# Editing a nanobody against tRNA(adenine(34)) deaminase

The target is tRNA(adenine(34)) deaminase from Pseudomonadota.

Target sequence: MASVLCPRRALGVQDHPQAIWYESALAMRRLAESWGDQPYGAVLVQGSAIIGNGPSRVVKNGNPDAHAEREAIRDAVATVGAEAVRGSVLYSTSRPCYTCERAAAKAGVARMYFGPALQDAGVPGGG

Starting nanobody, numbered sequentially rather than by an antibody scheme: EVQLVESGGGLVKPGGSLRLSCAASGFTFSSYNTFWFRQAPGKEREFVSAIKRSGKIYYADSVKGRFTISRDNAKNSLYLQMNSLRAEDTAVYYCVTYTRSGRIITFYWGQGTLVTVSS

Co-folded model of the target and the binder:
């Protein structure tokens, strides 16, 4: 079948970070800050759409696990379902911590970018 | 060891006032963010108020204008002045802080003090 011989998509075409998604993560950080929460924000993007919004809710929920990255994933699962989250791209205002990376891997997140320079944190490592 | 001990809870009629205190020990009090949370029977814990180590203050919308958080660093104490109390303020109130290592947060909770607002 020709599928074995199909060229891989060019590196960076589907993984190219876009500043507009980082700006949305910053908006989530500002929302968290307005509640007195930890100053972190994240969004989860599938294709051309944000599917999950994640302001930090660590303080707001009294939950040390409610990091911005995990909140973006939780919101996405609640909004579009776990299957539709697979292949998505995470944008965070800060480098995802180990446990956030594990959560992203479990959810099937394909790539992670962070910070204003859109640093590539790569494919989330599983725990 | 971080220790937080609340006091000042009790029974009060609607419209009344109470002042909660939290005595803190085992850490440099002025270096930590401190919080009041509450939990009504059968409900999830709810953020009430915060005072950050910077002095910046936050309130939940449900208590803003009625409750005042303060602290006294010399006495290692956190306070919550509760005015215009309502039945829905009935809950166990907790004094809370956290430690941070990188992005990892560990909450420390006091044992709680019961506030009952009832006719």
């Amino acid at each position: 079948m020709a599928s074995v011989l199909c060229p891989r998509r060019a590196l960076g075409v589907q993984d190219h970070p876009q500043a507009i998604w980082y700006e949305s993560a910053l908006a989530m950080r500002r929302l968290a800050e307005s509640w007195g929460d930890q100053p972190y924000g994240a969004v989860l993007v599938q294709g051309s759409a944000i599917i999950g919004n994640g302001p930090s809710r660590v303080v707001k929920n009294g939950n040390p696990d409610a990091h911005a990255e995990r909140e973006a994933i939780r919101d996405a699962v609640a909004t579009v379902g776990a299957e539709a989250v697979r292949g998505s791209v995470l944008y965070s205002t800060s480098r995802p911590c180990y446990t956030c990376e594990r959560a992203a891997a479990k959810a099937g997140v394909a790539r992670m970018y962070f910070g204003p320079a859109l640093q590539d944190a790569g494919v989330p490592g599983g725990g | 060891e971080v220790q937080l001990v609340e006091s000042g809870g009790g029974l009060v009629k609607p419209g009344g006032s109470l002042r909660l205190s939290c005595a803190a020990s085992g850490f440099t009090f002025s270096s930590y963010n401190t919080f009041w949370f509450r939990q009504a029977p059968g409900k999830e814990r709810e953020f009430v108020s915060a005072i950050k180590r910077s002095g910046k203050i936050y309130y939940a919308d449900s208590v803003k204008g009625r409750f005042t958080i303060s602290r006294d660093n010399a006495k290692n104490s956190l306070y919550l002045q509760m005015n215009s109390l309502r039945a829905e303020d009935t809950a166990v109130y907790y004094c809370v802080t956290y430690t941070r290592s990188g992005r990892i947060i560990t909450f420390y909770w006091g044992q709680g003090t019961l506030v009952t607002v009832s006719s």

Every structure and binding effect described here is computed, not measured.

## F to H at position 107

The first candidate changes F to H at position 107 in the binder's CDR3, where the phenyl ring rests against target V58, G62, N63 and P64. Its predicted grip on the target is greatly loosened. No reliable bound arrangement emerges, so the contacts of H107 are unknown. A smaller, more polar ring may cover this largely uncharged patch poorly. The starting design remains the template, the best design so far and the basis for the next edit.

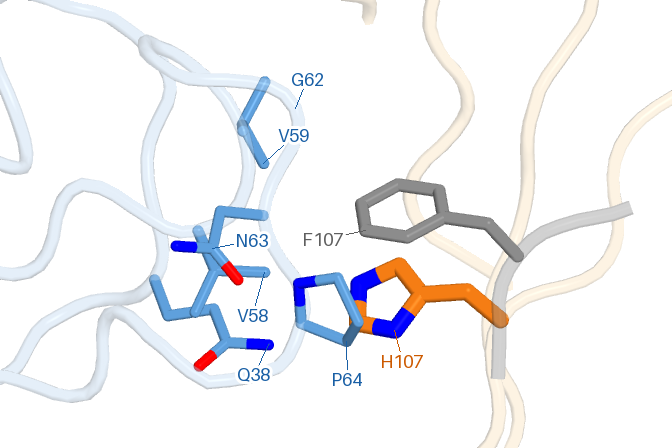
F to H at position 107 near target Q38, V58, V59, G62, N63 and P64, with the old side chain gray, the new one orange and target residues blue. Each close-up shows one of several predicted models, with close polar atoms joined by dashes; the text counts only contacts that most of the models share.

## F to I at position 35

In CDR1, F35 lies against target V59. Changing F to I at position 35 seems to enhance predicted affinity greatly. I35 only grazes V59, but its neighbors readjust: binder F37 gains target K60 and N61, binder F47 leaves V59, and binder Y98 meets V59 while losing its hydrogen bond to target Q38. Less bulk plausibly lets the surrounding surface settle better. The edit enters the template.

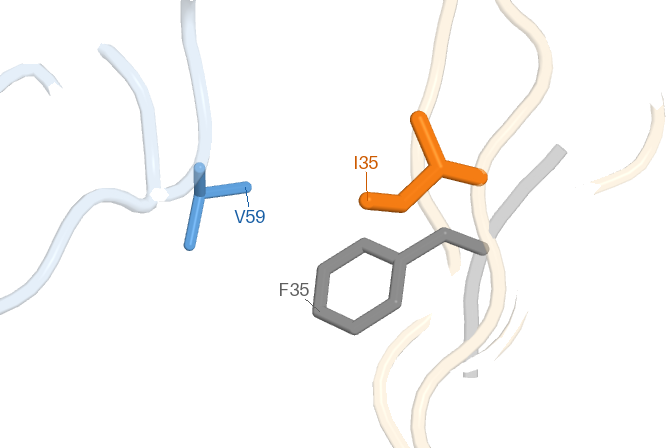
F to I at position 35 beside target V59.

## R to Y at position 103

Consider R to Y at position 103 in CDR3. The arginine contacts target Y40, forms a salt bridge with E69, and hydrogen-bonds to S94 and the R95 backbone. Relative to the template, predicted affinity is lowered. Y103 makes no lasting contact, probably because a rigid, neutral ring cannot reproduce arginine's charge and flexible reach. R103 stays.

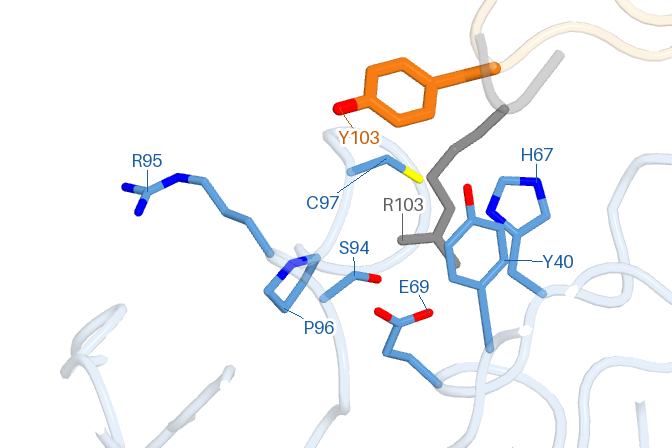
R to Y at position 103 with target Y40, E69, S94 and R95.

## N to D at position 33

This candidate changes N to D at position 33, a CDR1 site with no persistent target contact. The edit tends to leave predicted binding alone. D33 is likewise unengaged. Elsewhere, binder Y58 gains target S34 and binder Y98 regains its hydrogen bond to target Q38, while binder R100 and I105 lose contact with Q38. These shifts may offset one another, and the edit is not kept.

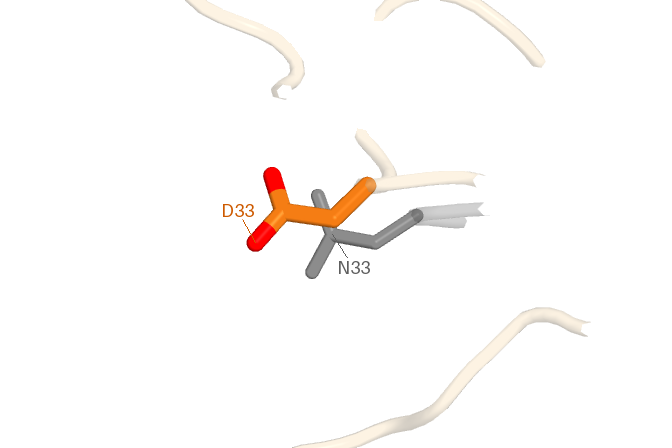
N to D at position 33, with no target residue near enough to draw.

## Y to R at position 58

Next is Y to R at position 58 in CDR2, where the ring sits against target W35 and G36. It badly hurts predicted binding. R58 keeps both contacts and hydrogen-bonds to the backbone of target S34 and W35, while binder R45 bonds to the target G62 backbone. These contacts do not explain the loss, although stripping water from a charged group may cost more than the new bonds repay. The template is unchanged.

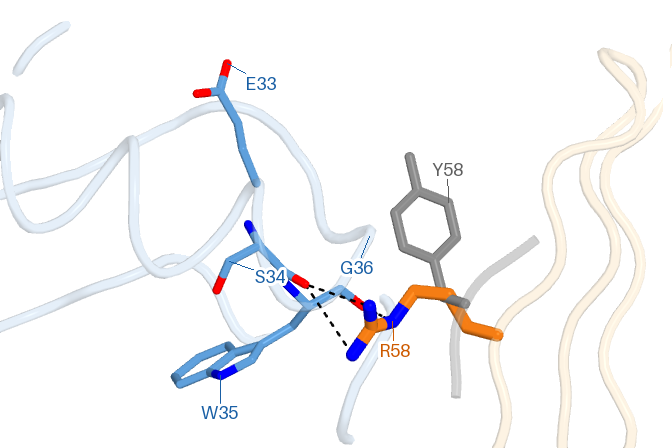
Y to R at position 58 with target E33, S34, W35 and G36.

## Y to F at position 98, R to W at position 103 and F to D at position 107

The binder is altered by three CDR3 edits: Y to F at position 98, R to W at position 103 and F to D at position 107. In the template, Y98 touches target V59, R103 engages target Y40, E69, S94 and R95, and F107 covers target V58 and G62 through P64. The predicted grip is greatly loosened, and the candidate cannot be placed reliably on the target. Losing the salt bridge and putting a charge at position 107 are plausible causes, but the effects cannot be separated. All three edits are dropped.

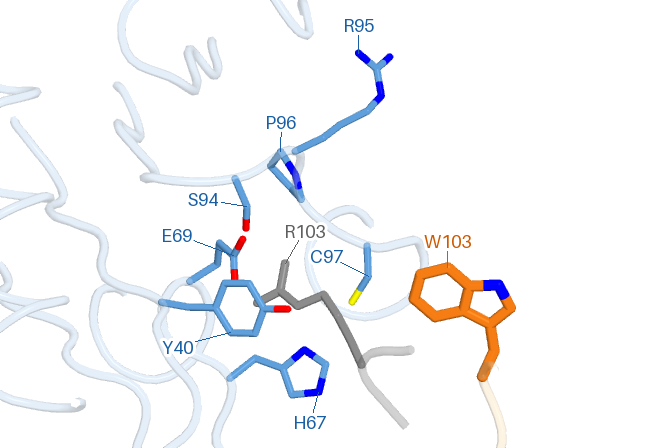
R to W at position 103, laid onto the earlier design's pose, with target Y40, E69, S94 and R95.

## Y to W at position 98

Y98 in CDR3 leans on target V59. Changing Y to W at position 98 seems to diminish predicted affinity sharply. W98 touches both target Q38 and V59, but binder R100 loses its packing against Q38 and binder F107 loses target N63. The larger ring may gain its contact by displacing its neighbors. Y98 is retained.

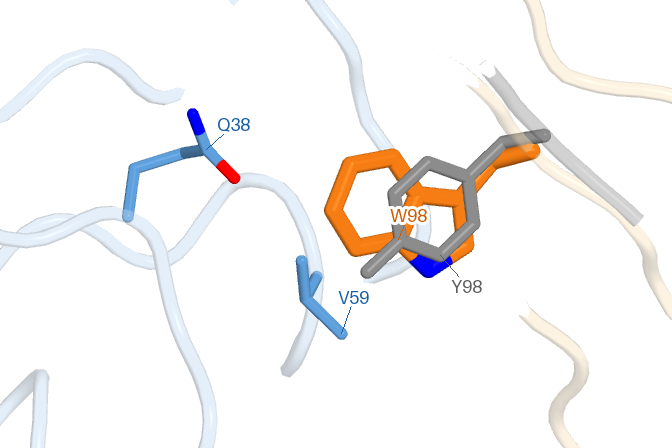
Y to W at position 98 with target Q38 and V59.

## R to V at position 103

Consider R to V at position 103, which replaces the CDR3 side chain that reaches target Y40, E69, S94 and R95. Computed affinity is lower than the template's. V103 holds no stable contact, and binder R100 no longer rests against target Q38. Valine is presumably too short and nonpolar for a site that offers a carboxylate and other hydrogen-bond acceptors. The edit is discarded.

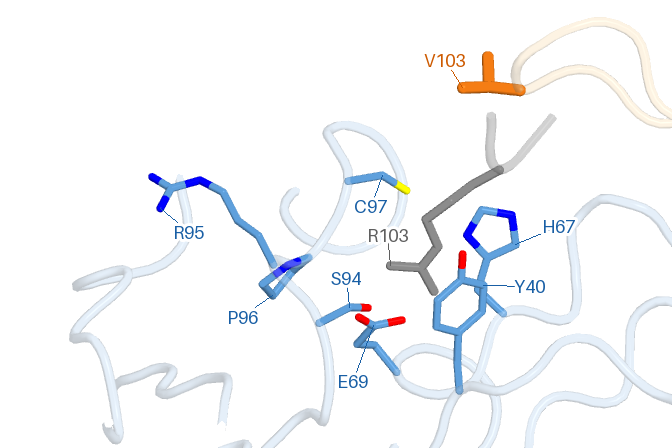
R to V at position 103 with target Y40, E69, S94 and R95.

## I to V at position 105

This candidate changes I to V at position 105 in CDR3, where isoleucine contacts target Q38 and V58. The edit tends to improve predicted binding. V105 has the same partners, so the contacts offer no explanation. A branched side chain one carbon smaller may simply fit with less strain. V105 joins I35 in the template.

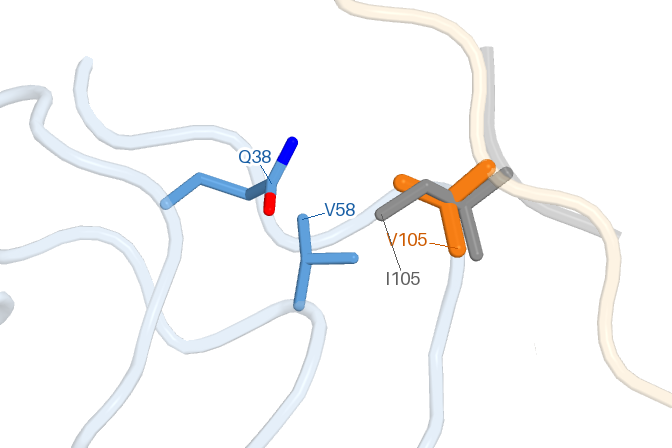
I to V at position 105 with target Q38 and V58.

## S to D at position 31

Next is S to D at position 31 in CDR1, where serine has no regular partner on the target. It makes little difference to modelled binding. D31 finds no partner either, so the added negative charge probably stays in solvent. The template keeps S31.

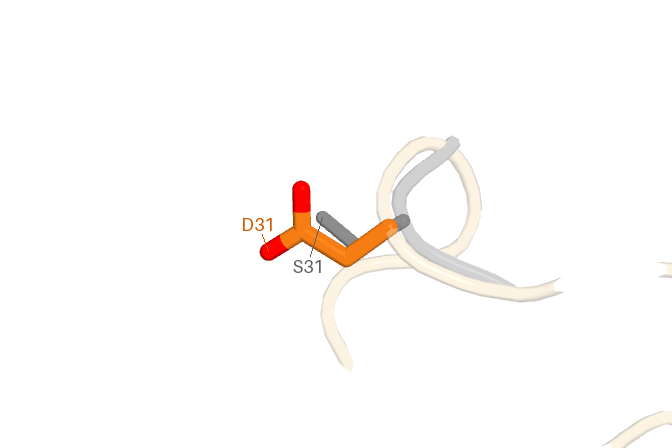
S to D at position 31, with no target residue within drawing range.

## K to R at position 56

The binder is altered by K to R at position 56, a CDR2 site without sustained target contact. Its predicted grip stays about as it was. R56 also remains free of the target, and exchanging one positive side chain for another likely changes little there. The edit is not carried forward.

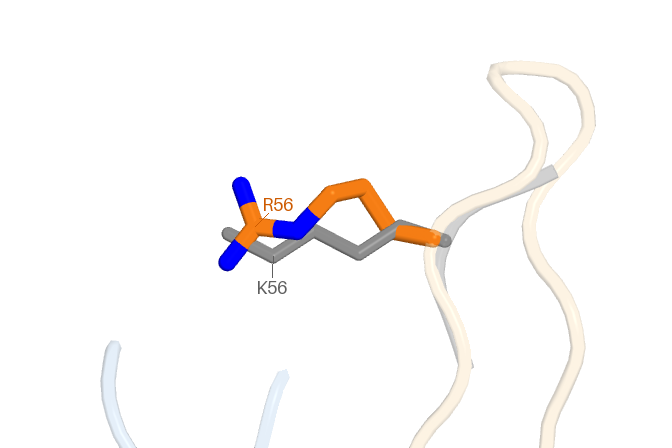
K to R at position 56, with no target residue close enough to show.

## T to M at position 34, R to T at position 100 and S to R at position 101

This candidate combines T to M at position 34 in CDR1 with R to T at position 100 and S to R at position 101 in CDR3. Of the old residues, only R100 steadily engages the target, touching Q38 and hydrogen-bonding to Y40. Together, the edits seem to enhance predicted affinity.

M34 and R101 make no lasting contact, and T100 merely brushes Q38. Binder F47 also loses target K60, and binder R103 loses its bond to target S94. The contacts do not account for the gain, which might reflect a more favorable loop shape, and no single edit can be credited. All three enter the template.

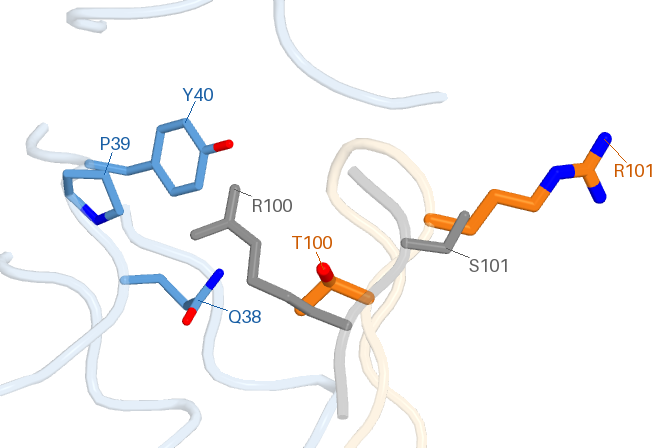
R to T at position 100 and S to R at position 101 with target Q38, P39 and Y40.

## R to M at position 103

Consider R to M at position 103. This CDR3 arginine now touches target Y40, pairs with E69, bonds to the R95 backbone and uses its own backbone to bond to H67. Relative to the template, predicted affinity is greatly lowered. M103 lies against Y40 and H67 but keeps none of the polar interactions. Binder F47 regains target K60, while binder V105 loses target Q38. Length and flexibility apparently cannot replace arginine's charged, hydrogen-bonding tip, and R103 stays.

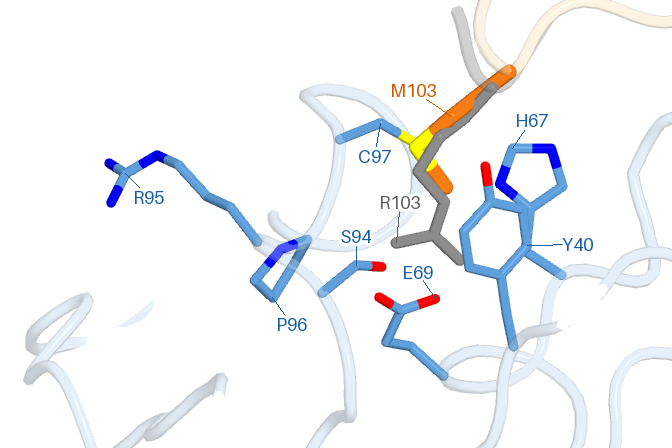
R to M at position 103 with target Y40, H67, E69 and R95.

## Y to G at position 58

This candidate changes Y to G at position 58, where the CDR2 ring now spans target S34, W35 and G36. The edit tends to worsen predicted binding severely. G58 only skims S34 and W35, and binder K52 loses its hydrogen bond to the G36 backbone. Binder I35 and F47 gain contact with target V59 and K60, respectively, but do not make up the loss. The ring likely supplies packing surface and steadies CDR2. The template keeps Y58.

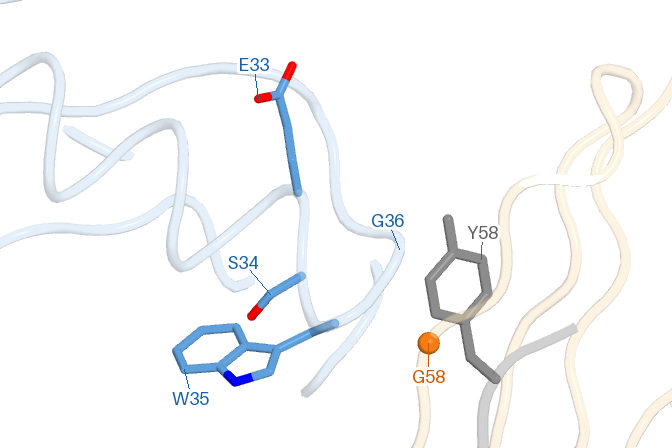
Y to G at position 58 with target E33, S34, W35 and G36.

## R to N at position 103, V to Y at position 105 and F to M at position 107

Next come R to N at position 103, V to Y at position 105 and F to M at position 107, all in CDR3. R103 engages target Y40, H67, E69 and R95, V105 touches target Q38 and V58, and F107 covers target V58 and G62 through P64. The combination badly hurts predicted binding.

N103 keeps the backbone bond to H67 and touches target C97, but lacks the salt bridge. Y105 adds target P64 and H67, while M107 retains only G62 and P64. Binder I35 and F47 gain target V59, and binder Y98 bonds to Q38. The added contacts may be worth less than those lost, although the blame cannot be assigned to one edit. None is kept.

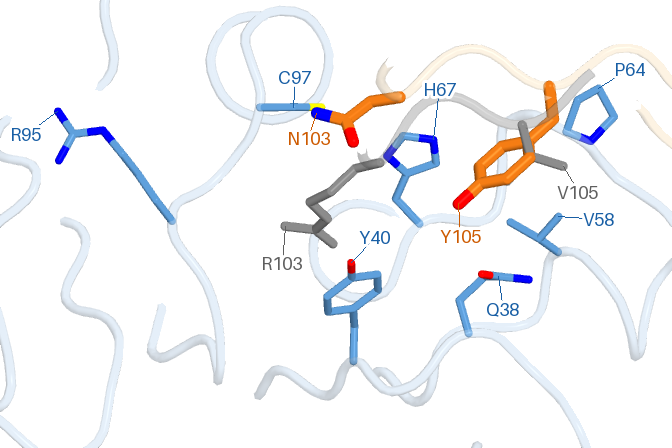
R to N at position 103 and V to Y at position 105 with target Q38, Y40, V58, P64, H67 and C97.

## I to V at position 35

The binder is altered by I to V at position 35, where the CDR1 isoleucine only grazes target V59. Its predicted grip is essentially unchanged. V35 touches V59 just as lightly, which suggests that the earlier gain here comes from removing the phenyl ring rather than from a specific isoleucine contact. I35 remains in the template.

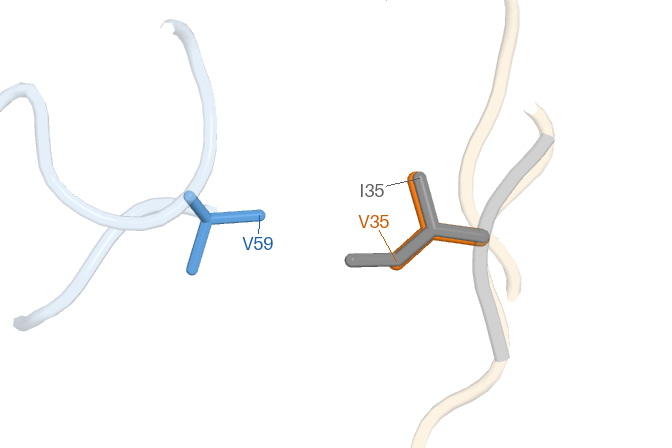
I to V at position 35 beside target V59.

## Y to F at position 58

Y58 in CDR2 rests on target S34, W35 and G36. Changing Y to F at position 58 seems to leave predicted affinity intact. F58 preserves the same contacts. Together with the arginine and glycine results, this implies that the aromatic ring matters and its hydroxyl is dispensable. The template is unchanged.

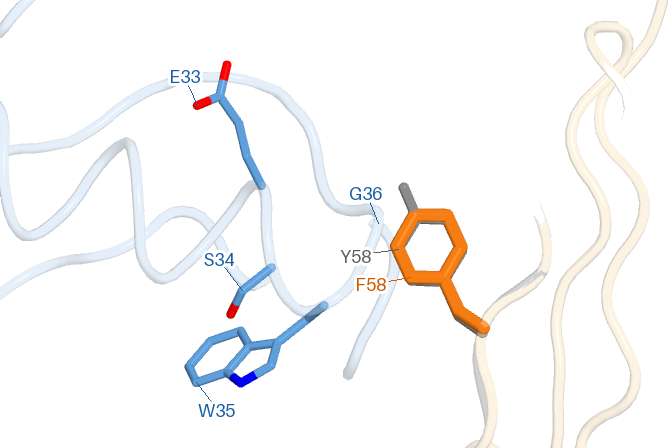
Y to F at position 58 with target E33, S34, W35 and G36.

## The final design

The best design carries T to M at position 34, F to I at position 35, R to T at position 100, S to R at position 101 and I to V at position 105. It is predicted to bind far better than the starting design, and its interface is modelled with confidence.

Final sequence: EVQLVESGGGLVKPGGSLRLSCAASGFTFSSYNMIWFRQAPGKEREFVSAIKRSGKIYYADSVKGRFTISRDNAKNSLYLQMNSLRAEDTAVYYCVTYTTRGRIVTFYWGQGTLVTVSS

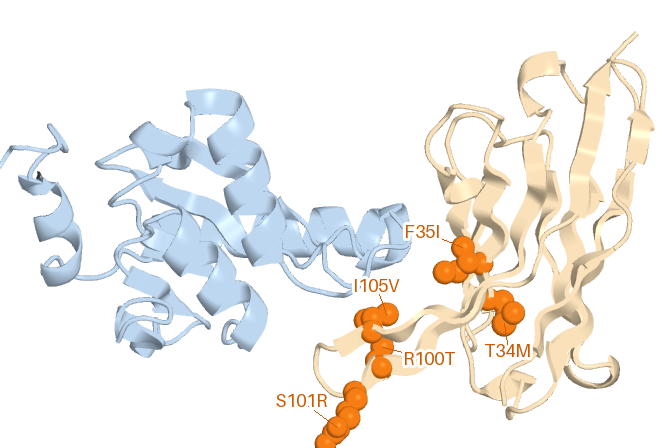
The whole final complex, with the target pale blue, the binder pale orange and side chains that differ from the start as orange spheres.

## What this target wants from a binder

The predictions favor arginine at binder position 103, where it can lie along target Y40, pair with E69 and bond to the R95 backbone. They favor an aromatic ring, Y or F, at position 58 against target S34 through G36, and phenylalanine at position 107 over target V58 and G62 through P64. At position 98, tyrosine suits target V59 better than tryptophan does. Binder F37, a framework residue against target K60 through G62, and binder K52, bonded to target G36, also carry the interface, although alternatives to them are untested.

Around these anchors, the predictions favor compact hydrophobic side chains: I or V at position 35 and V at position 105. The edits at noncontacting positions 31, 33 and 56 make little difference, while those at 34, 100 and 101 are supported only as a group. The changes to avoid are replacing R103, removing the ring at 58, making 107 polar, and adding bulk at 35 or 98. Additional contacts alone are a poor guide to better predicted binding.